# Mutating a minibinder against a Bacteroidota porin family protein

The target is a porin family protein from Bacteroidota.

Target sequence: MMKKLLFTAFLLAGTVFCNAQETKFGVKAGVDLATAKVKFAGTTTSASETGFFVGGFANIGISEQFSVQPEVLYVAIKDFNFLSVPILAKYSVSKEFGILAGPSLNYLLDAEEDEFKLNIDFGASYDVTEEIEVNAKYSLGMGDVSISGIFIGAGYKF

Starting binder: SPEEPKEDLIAFIMIVSEPAVFMAVVLAEMGGEEEKEEAKRDVEDVIENLERAIEELGEGTEPLKQLLTTVRLIYEYALN

Modelled complex:
């Protein structure tokens, strides 16, 4: 699993960077309003908790309005932690306002099995200044054991 | 500029294709044979869409040609 994912990520990253017009790096942090769901024997059980996230991202501009934004986020919810790696397409509606969507691969740090979860993320960002943004996204979990969440935060771009 | 709409279309194709291919490889690795076959079909669709876009857009599609080469390599080594 890991070798094929790394091979894929490396080749895709190479193509993106070779065609980038502008790349900005940033850090972001905020809260995660998380909901875990378990579907078993026709019954769905859910629980919600508030946690935090912190991490980094690169915004790799392919044109003035379109970019790819890979992220690595550490998400902590009480004693439940995971790493999230979103690969987001971003459309800059204006200089300040962008919308984002894409998959995220989530690695559950405390899981003994089925530690990888695939989510679909939808979000938006607003530049308060050229360096500071506020952001929000919804990460939709899939499968019989899933973790969804609303991520609300702020970021600094350099 | 007169090149901006075409450049934006090329960029759009790239930014939707990149996450789609990544997602397909993840699906193939997390799932069974049925999910792997679905992932192969999804990447085949990306390849076909890139080929069509290169043909229809003509000049200035070097970024799409580079991506097409990359996606073909991923198909052969990660999905086959």
């Amino acid at each position: 699993m890991m070798k094929k994912l790394l091979f894929t990520a490396f080749l895709l990253a190479g193509t993106v960077f070779c065609n980038a017009q502008e790349t900005k790096f940033g850090v972001k942090a905020g809260v995660d309003l998380a909901t875990a769901k378990v579907k078993f024997a026709g019954t769905t059980t859910s629980a919600s908790e508030t946690g935090f996230f912190v991490g980094g991202f690169a915004n790799i501009g392919i044109s003035e309005q379109f970019s790819v934004q890979p992220e690595v986020l550490y998400v902590a919810i009480k004693d439940f932690n995971f790493l999230s790696v979103p690969i987001l397409a971003k459309y800059s509606v204006s200089k300040e306002f962008g919308i984002l969507a894409g998959p995220s691969l989530n690695y559950l740090l405390d899981a003994e099995e089925d530690e990888f979860k695939l989510n679909i993320d939808f979000g938006a960002s607003y530049d308060v200044t050229e360096e500071i943004e506020v952001n929000a996204k919804y990460s939709l979990g899939m499968g019989d054991v899933s973790i969804s969440g609303i991520f609300i935060g702020a970021g600094y771009k350099f | 500029s007169p090149e901006e709409p075409k450049e934006d279309l090329i960029a759009f194709i790239m930014i939707v294709s990149e996450p789609a291919v990544f997602m397909a490889v993840v699906l193939a690795e997390m799932g069974g044979e049925e999910e792997k076959e679905e992932a192969k079909r999804d990447v085949e669709d990306v390849i076909e869409n890139l080929e069509r876009a290169i043909e229809e857009l003509g000049e200035g599609t070097e970024p799409l040609k580079q991506l097409l080469t990359t996606v073909r390599l991923i198909y052969e080594y990660a999905l086959n």

All structures and mutation effects here come from computational predictions, not measurements.

## Helix 1 and the target's strands

Q: On binder helix 1, F12 touches target F66, I15 nestles among target I62, F66, S67, V68 and A89, and M30 meets target F116, K117 and L118. Does F12I/I15Y/M30F push predicted affinity up or down?

A: Down, sharply. The mutant cannot be placed reliably on the target. Tyrosine may be too bulky for the site around position 15, though any of the mutations could be responsible. The starting design remains the running best.

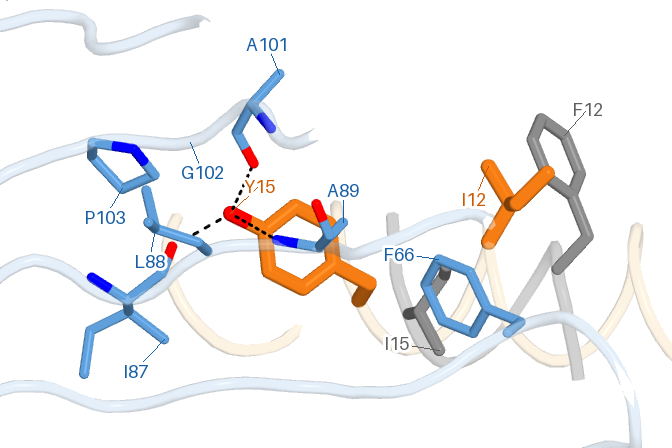
Binder I15Y and F12I near target F66, I87, A89 and P103, with old side chains gray, new ones orange and target residues blue. In every panel, a dashed line is a polar contact in that particular model; the text goes by what most predictions agree on, which may be fewer bonds.

Q: Consider I15G/F22I/Y77D. Besides I15, it replaces F22, which touches target I87, and helix 3's Y77, which touches target F7. Does it raise, lower or preserve predicted binding?

A: It lowers it greatly, and no dependable binding arrangement emerges. Each mutation removes nonpolar surface, and glycine may also weaken the helix, so the damage could be shared.

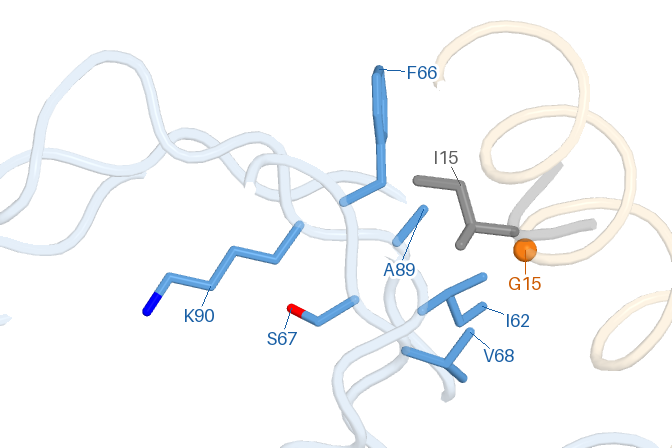
Binder I15G among target I62, F66, S67, V68 and A89.

Q: Binder P19, midway along helix 1, rests against target I87 and P103. How does P19L look for binding?

A: Promising: predicted binding improves, and this mutant becomes the running best. L19 keeps the same partners, while binder M14 and E18 gain contact with target T15 and binder F22 reaches target L5. A few other contacts lapse. Leucine probably allows a more regular helix while still suiting this nonpolar patch.

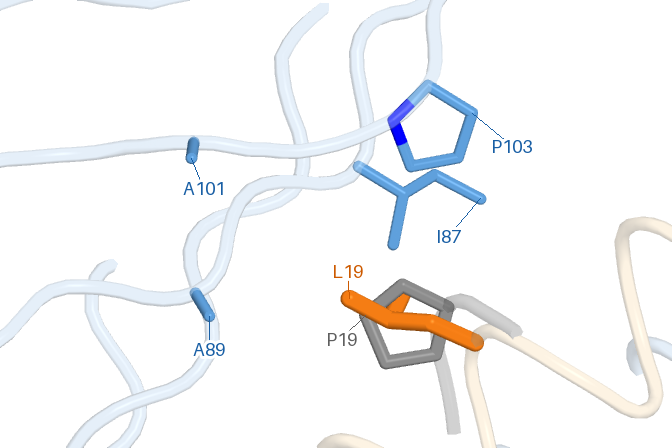
Binder P19L beside target I87, A89, A101 and P103.

## Helix 1 from the target's loop to its helix

Q: Binder E7 grazes target Q21 and S63. Binder D8 hydrogen-bonds to target S63 and the Q65 backbone and, like F12, touches target F66. Would E7H/D8Y/F12W count as affinity-maturing?

A: No, predicted affinity erodes severely, and the binder's placement becomes uncertain. Larger rings may crowd the loop and disrupt the aspartate's hydrogen bonds.

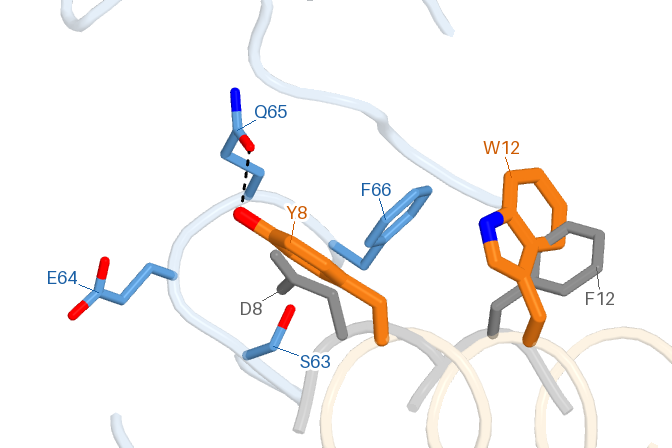
Binder D8Y and F12W near target S63, E64, Q65 and F66.

Q: Binder L19 lies against target I87 and P103, while E29 touches target M1 and K4 and hydrogen-bonds to the M1 backbone. Does L19M/E29S compromise recognition?

A: Yes, predicted recognition suffers. M19 keeps target P103 but trades I87 for L88, A89 and G102, and binder F22 also loses target I87. S29 touches only target M1. Either the shifted packing or serine's shorter reach could explain the decline.

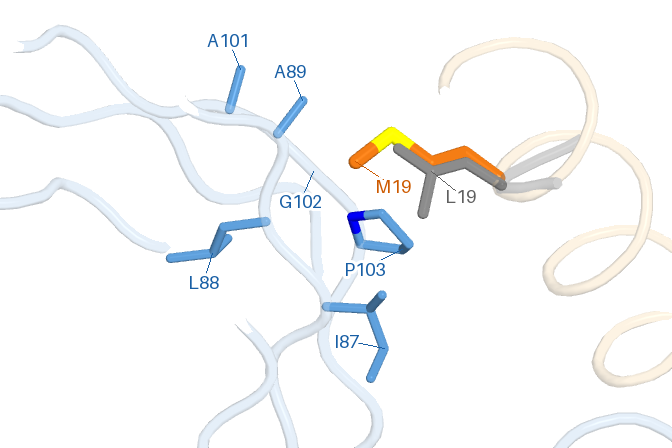
Binder L19M with target I87, L88, A89, G102 and P103.

Q: Binder E4 sits by the like-charged target E64, D8 hydrogen-bonds to that same loop, and E18 touches target L12 and hydrogen-bonds to target T15. Which way does E4K/D8T/E18S move affinity?

A: Far down, in the prediction. K4 finds no lasting partner, T8 keeps target F66 but loses the hydrogen bonds, and S18 only brushes target L12 and V16. These losses seem to outweigh any relief from charge repulsion.

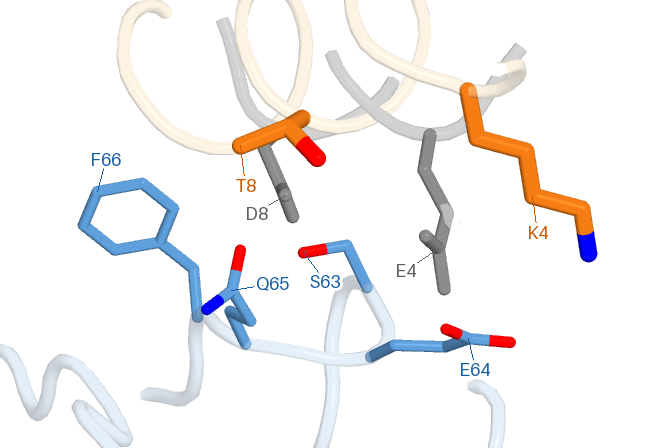
Binder D8T and E4K near target S63, E64, Q65 and F66.

Q: Consider F12N/I15H/E29L. Binder F12 and I15 cover the patch around target F66, and E29 meets target M1 and K4. Is predicted binding raised, lowered or preserved?

A: It is much lower, with no trustworthy model of the complex. Polar side chains at 12 and 15 probably suit the greasy patch poorly, though E29L may contribute.

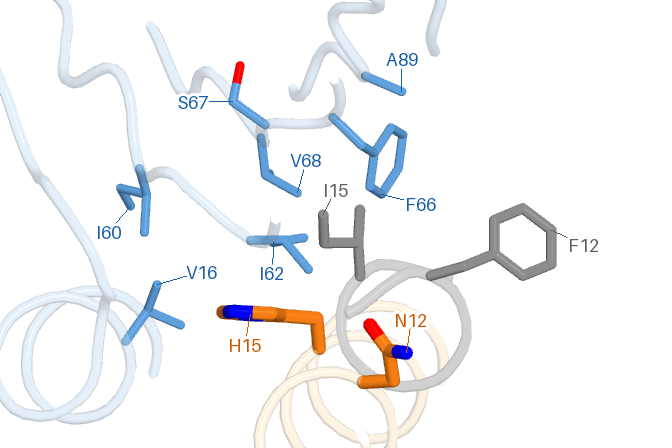
Binder I15H and F12N near target I62, F66, V68 and A89.

Q: Binder F22 bridges L5 on the target's helix and I87 on one of its strands. How does F22Q look for binding?

A: Very poor: predicted binding falls steeply. Q22 touches target L12 and I87, but both it and binder V25 lose target L5, while binder M14 and E18 lose contacts with target T15. Glutamine likely cannot replace the ring's broad hydrophobic surface.

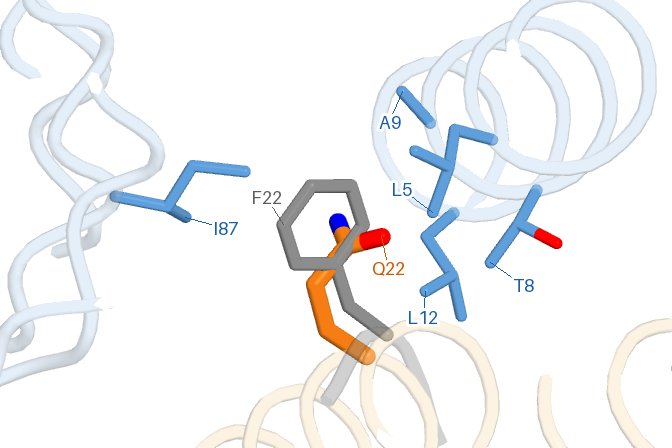
Binder F22Q with target L5, T8, A9, L12 and I87.

Q: Binder M14 touches T15 and N19 on the target's helix, and V25 touches target L5 and T8. Would M14E/V25N mature affinity?

A: No, expected affinity drops heavily, and the prediction cannot settle on a bound position. Burying a charge and an amide in place of nonpolar side chains is plausibly costly.

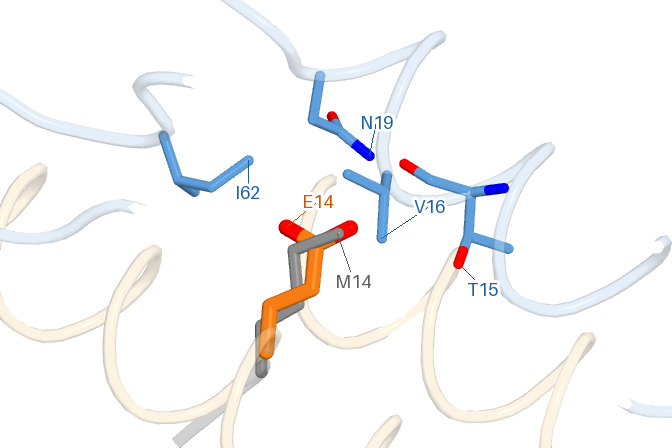
Binder M14E, laid onto the earlier design's pose, near target T15, V16, N19 and I62.

## The loop, helix 3 and the patch around target L118

Q: Binder D8 hydrogen-bonds to target S63 and the Q65 backbone, while T70 on helix 3 rests on target L11 and T15. Does D8E/T70N compromise recognition?

A: No, predicted recognition improves, and both mutations join P19L in the running best. E8 keeps the loop's hydrogen bonds and also bonds to the backbone of target E64, despite their like charges. N70 hydrogen-bonds to target T15 and the L11 backbone, and binder M14 gains target V16 and I62. The added hydrogen bonding may help, but neither mutation can be credited alone.

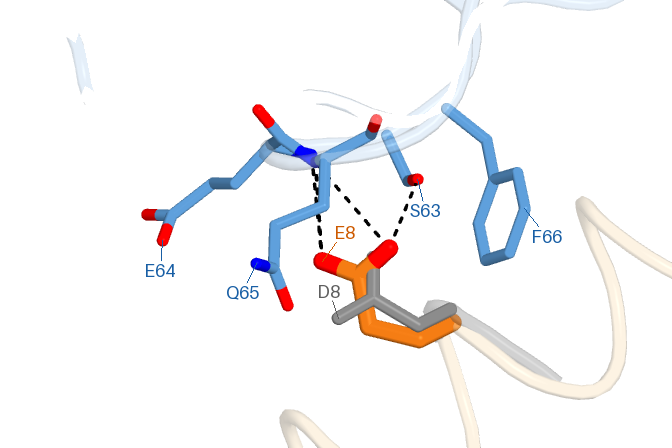
Binder D8E beside target S63, E64, Q65 and F66.

Q: Binder L27, late in helix 1, touches target L118. Does L27Y push affinity up or down?

A: Neither direction, the prediction suggests. Y27 makes no consistent target contact, so the leucine's contribution is probably small. The running best keeps L27.

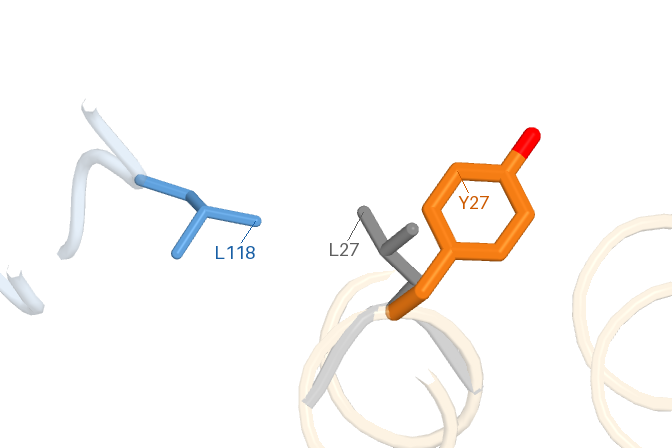
Binder L27Y near target L118.

Q: Consider E8D/N70F/Y77F. Binder E8 hydrogen-bonds to the target's loop, N70 bonds to target L11 and T15, and Y77 touches target K4 and F7. Does predicted binding rise, fall or hold?

A: It falls. D8 loses the bond to target E64, F70 touches target L11 and T15 without hydrogen bonding, and F77 keeps only target F7. Losing asparagine's bonds is a plausible cause, although this mutant does not isolate it.

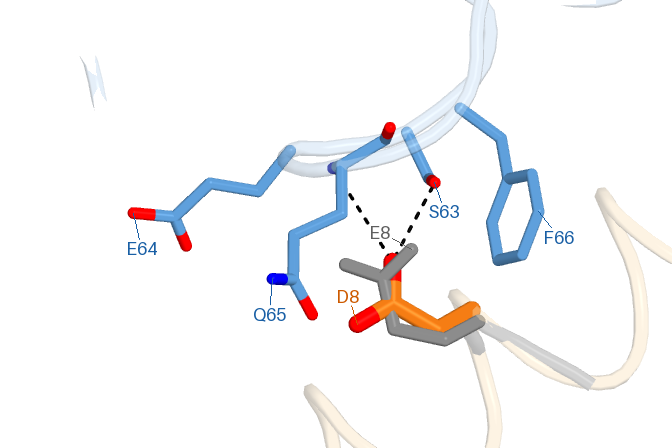
Binder E8D beside target S63, E64, Q65 and F66.

Q: Binder E8 bonds to target S63, E64 and Q65, and L19 sits on target I87 and P103. How does E8D/L19P look for binding?

A: Poor: modelled binding deteriorates. D8 keeps target S63 and F66 but loses the backbone bonds, and P19 touches only target P103. Given the result for P19L alone, the returning proline is the likelier cause.

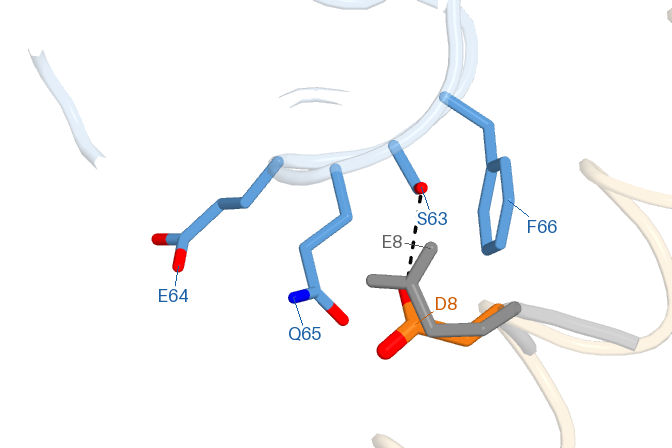
Binder E8D with target S63, E64, Q65 and F66.

Q: Binder E8 holds the target's loop, V26 on helix 1 touches target L5 and L118, and Y77 meets target K4 and F7. Would E8D/V26A/Y77F count as affinity-maturing?

A: Yes, predicted affinity rises, and this mutant becomes the running best. D8 bonds to target S63 and the Q65 backbone, A26 keeps valine's partners, and F77 retains target F7. Binder E29 and M30 now reach target M2. Since E8D and Y77F also occur in a weaker mutant, a closer fit around the small alanine is a tempting explanation, but V26A is untested alone.

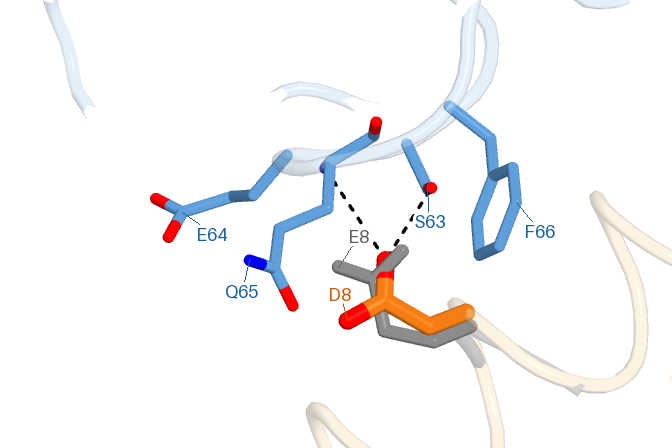
Binder E8D next to target S63, E64, Q65 and F66.

## Position 18 and helix 2

Q: Binder E18 lies against target L12, while V46 on helix 2 has no regular target partner. Does E18I/V46T compromise recognition?

A: Yes, predicted recognition is badly compromised, leaving no reliable bound structure. The contacts do not explain this, since isoleucine might be expected to suit a leucine neighbour.

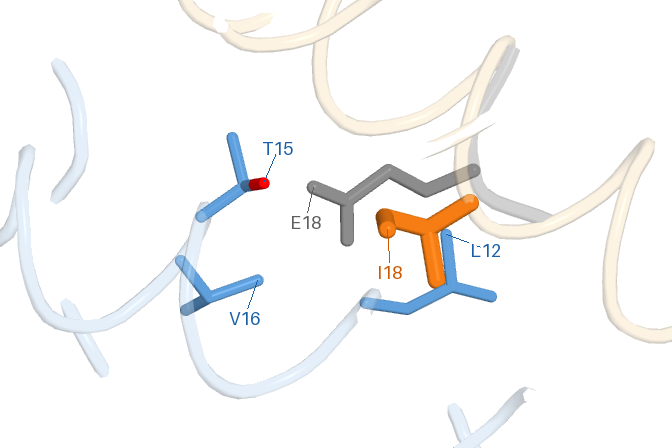
Binder E18I, laid onto the earlier design's pose, near target L12, T15 and V16.

Q: Binder E34 on helix 2 makes no lasting contact with the target. Does E34K send affinity up or down?

A: Neither, as predicted affinity stays about level. K34 also has no steady partner, which probably explains why reversing the charge matters little. The running best keeps E34.

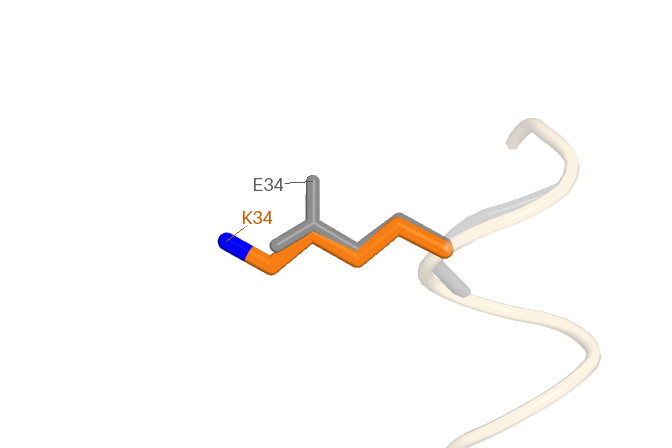
Binder E34K, with no target residue close enough to be drawn.

## The whole interface

The best design overall carries P19L/V26A/T70N/Y77F, with position 8 back at aspartate. It is predicted to bind far better than the start, with a confidently modelled interface.

Final binder: SPEEPKEDLIAFIMIVSELAVFMAVALAEMGGEEEKEEAKRDVEDVIENLERAIEELGEGTEPLKQLLTNVRLIYEFALN

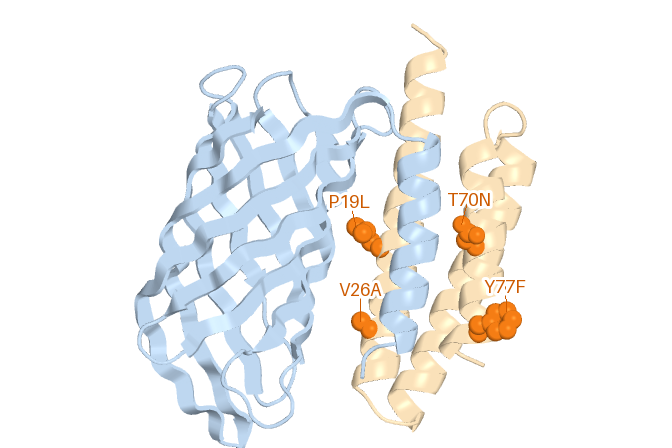
The final complex, with the target pale blue, the binder pale orange and side chains that differ from the start as orange spheres.

The predictions favor a hydrophobic face along binder helix 1: F12 and I15 around target F66, leucine at 19 against target I87 and P103, and phenylalanine at 22 between target L5 and I87. Single mutations support the choices at 19 and 22, while the other preferences rest on combined changes. Nonpolar M14 and V25 line the target's helix, and a small alanine suffices at 26.

They also favor an acidic residue, D or E, at binder position 8 to hydrogen-bond with the target's loop. On helix 3, they favor asparagine at 70 for target L11 and T15, and an aromatic ring at 77 for target F7.

Binder positions 27 and 34 tolerate the mutations tried. The predictions argue against proline at 19, polar residues in the hydrophobic face, glycine or bulky rings at 15, and, more tentatively, replacing E18.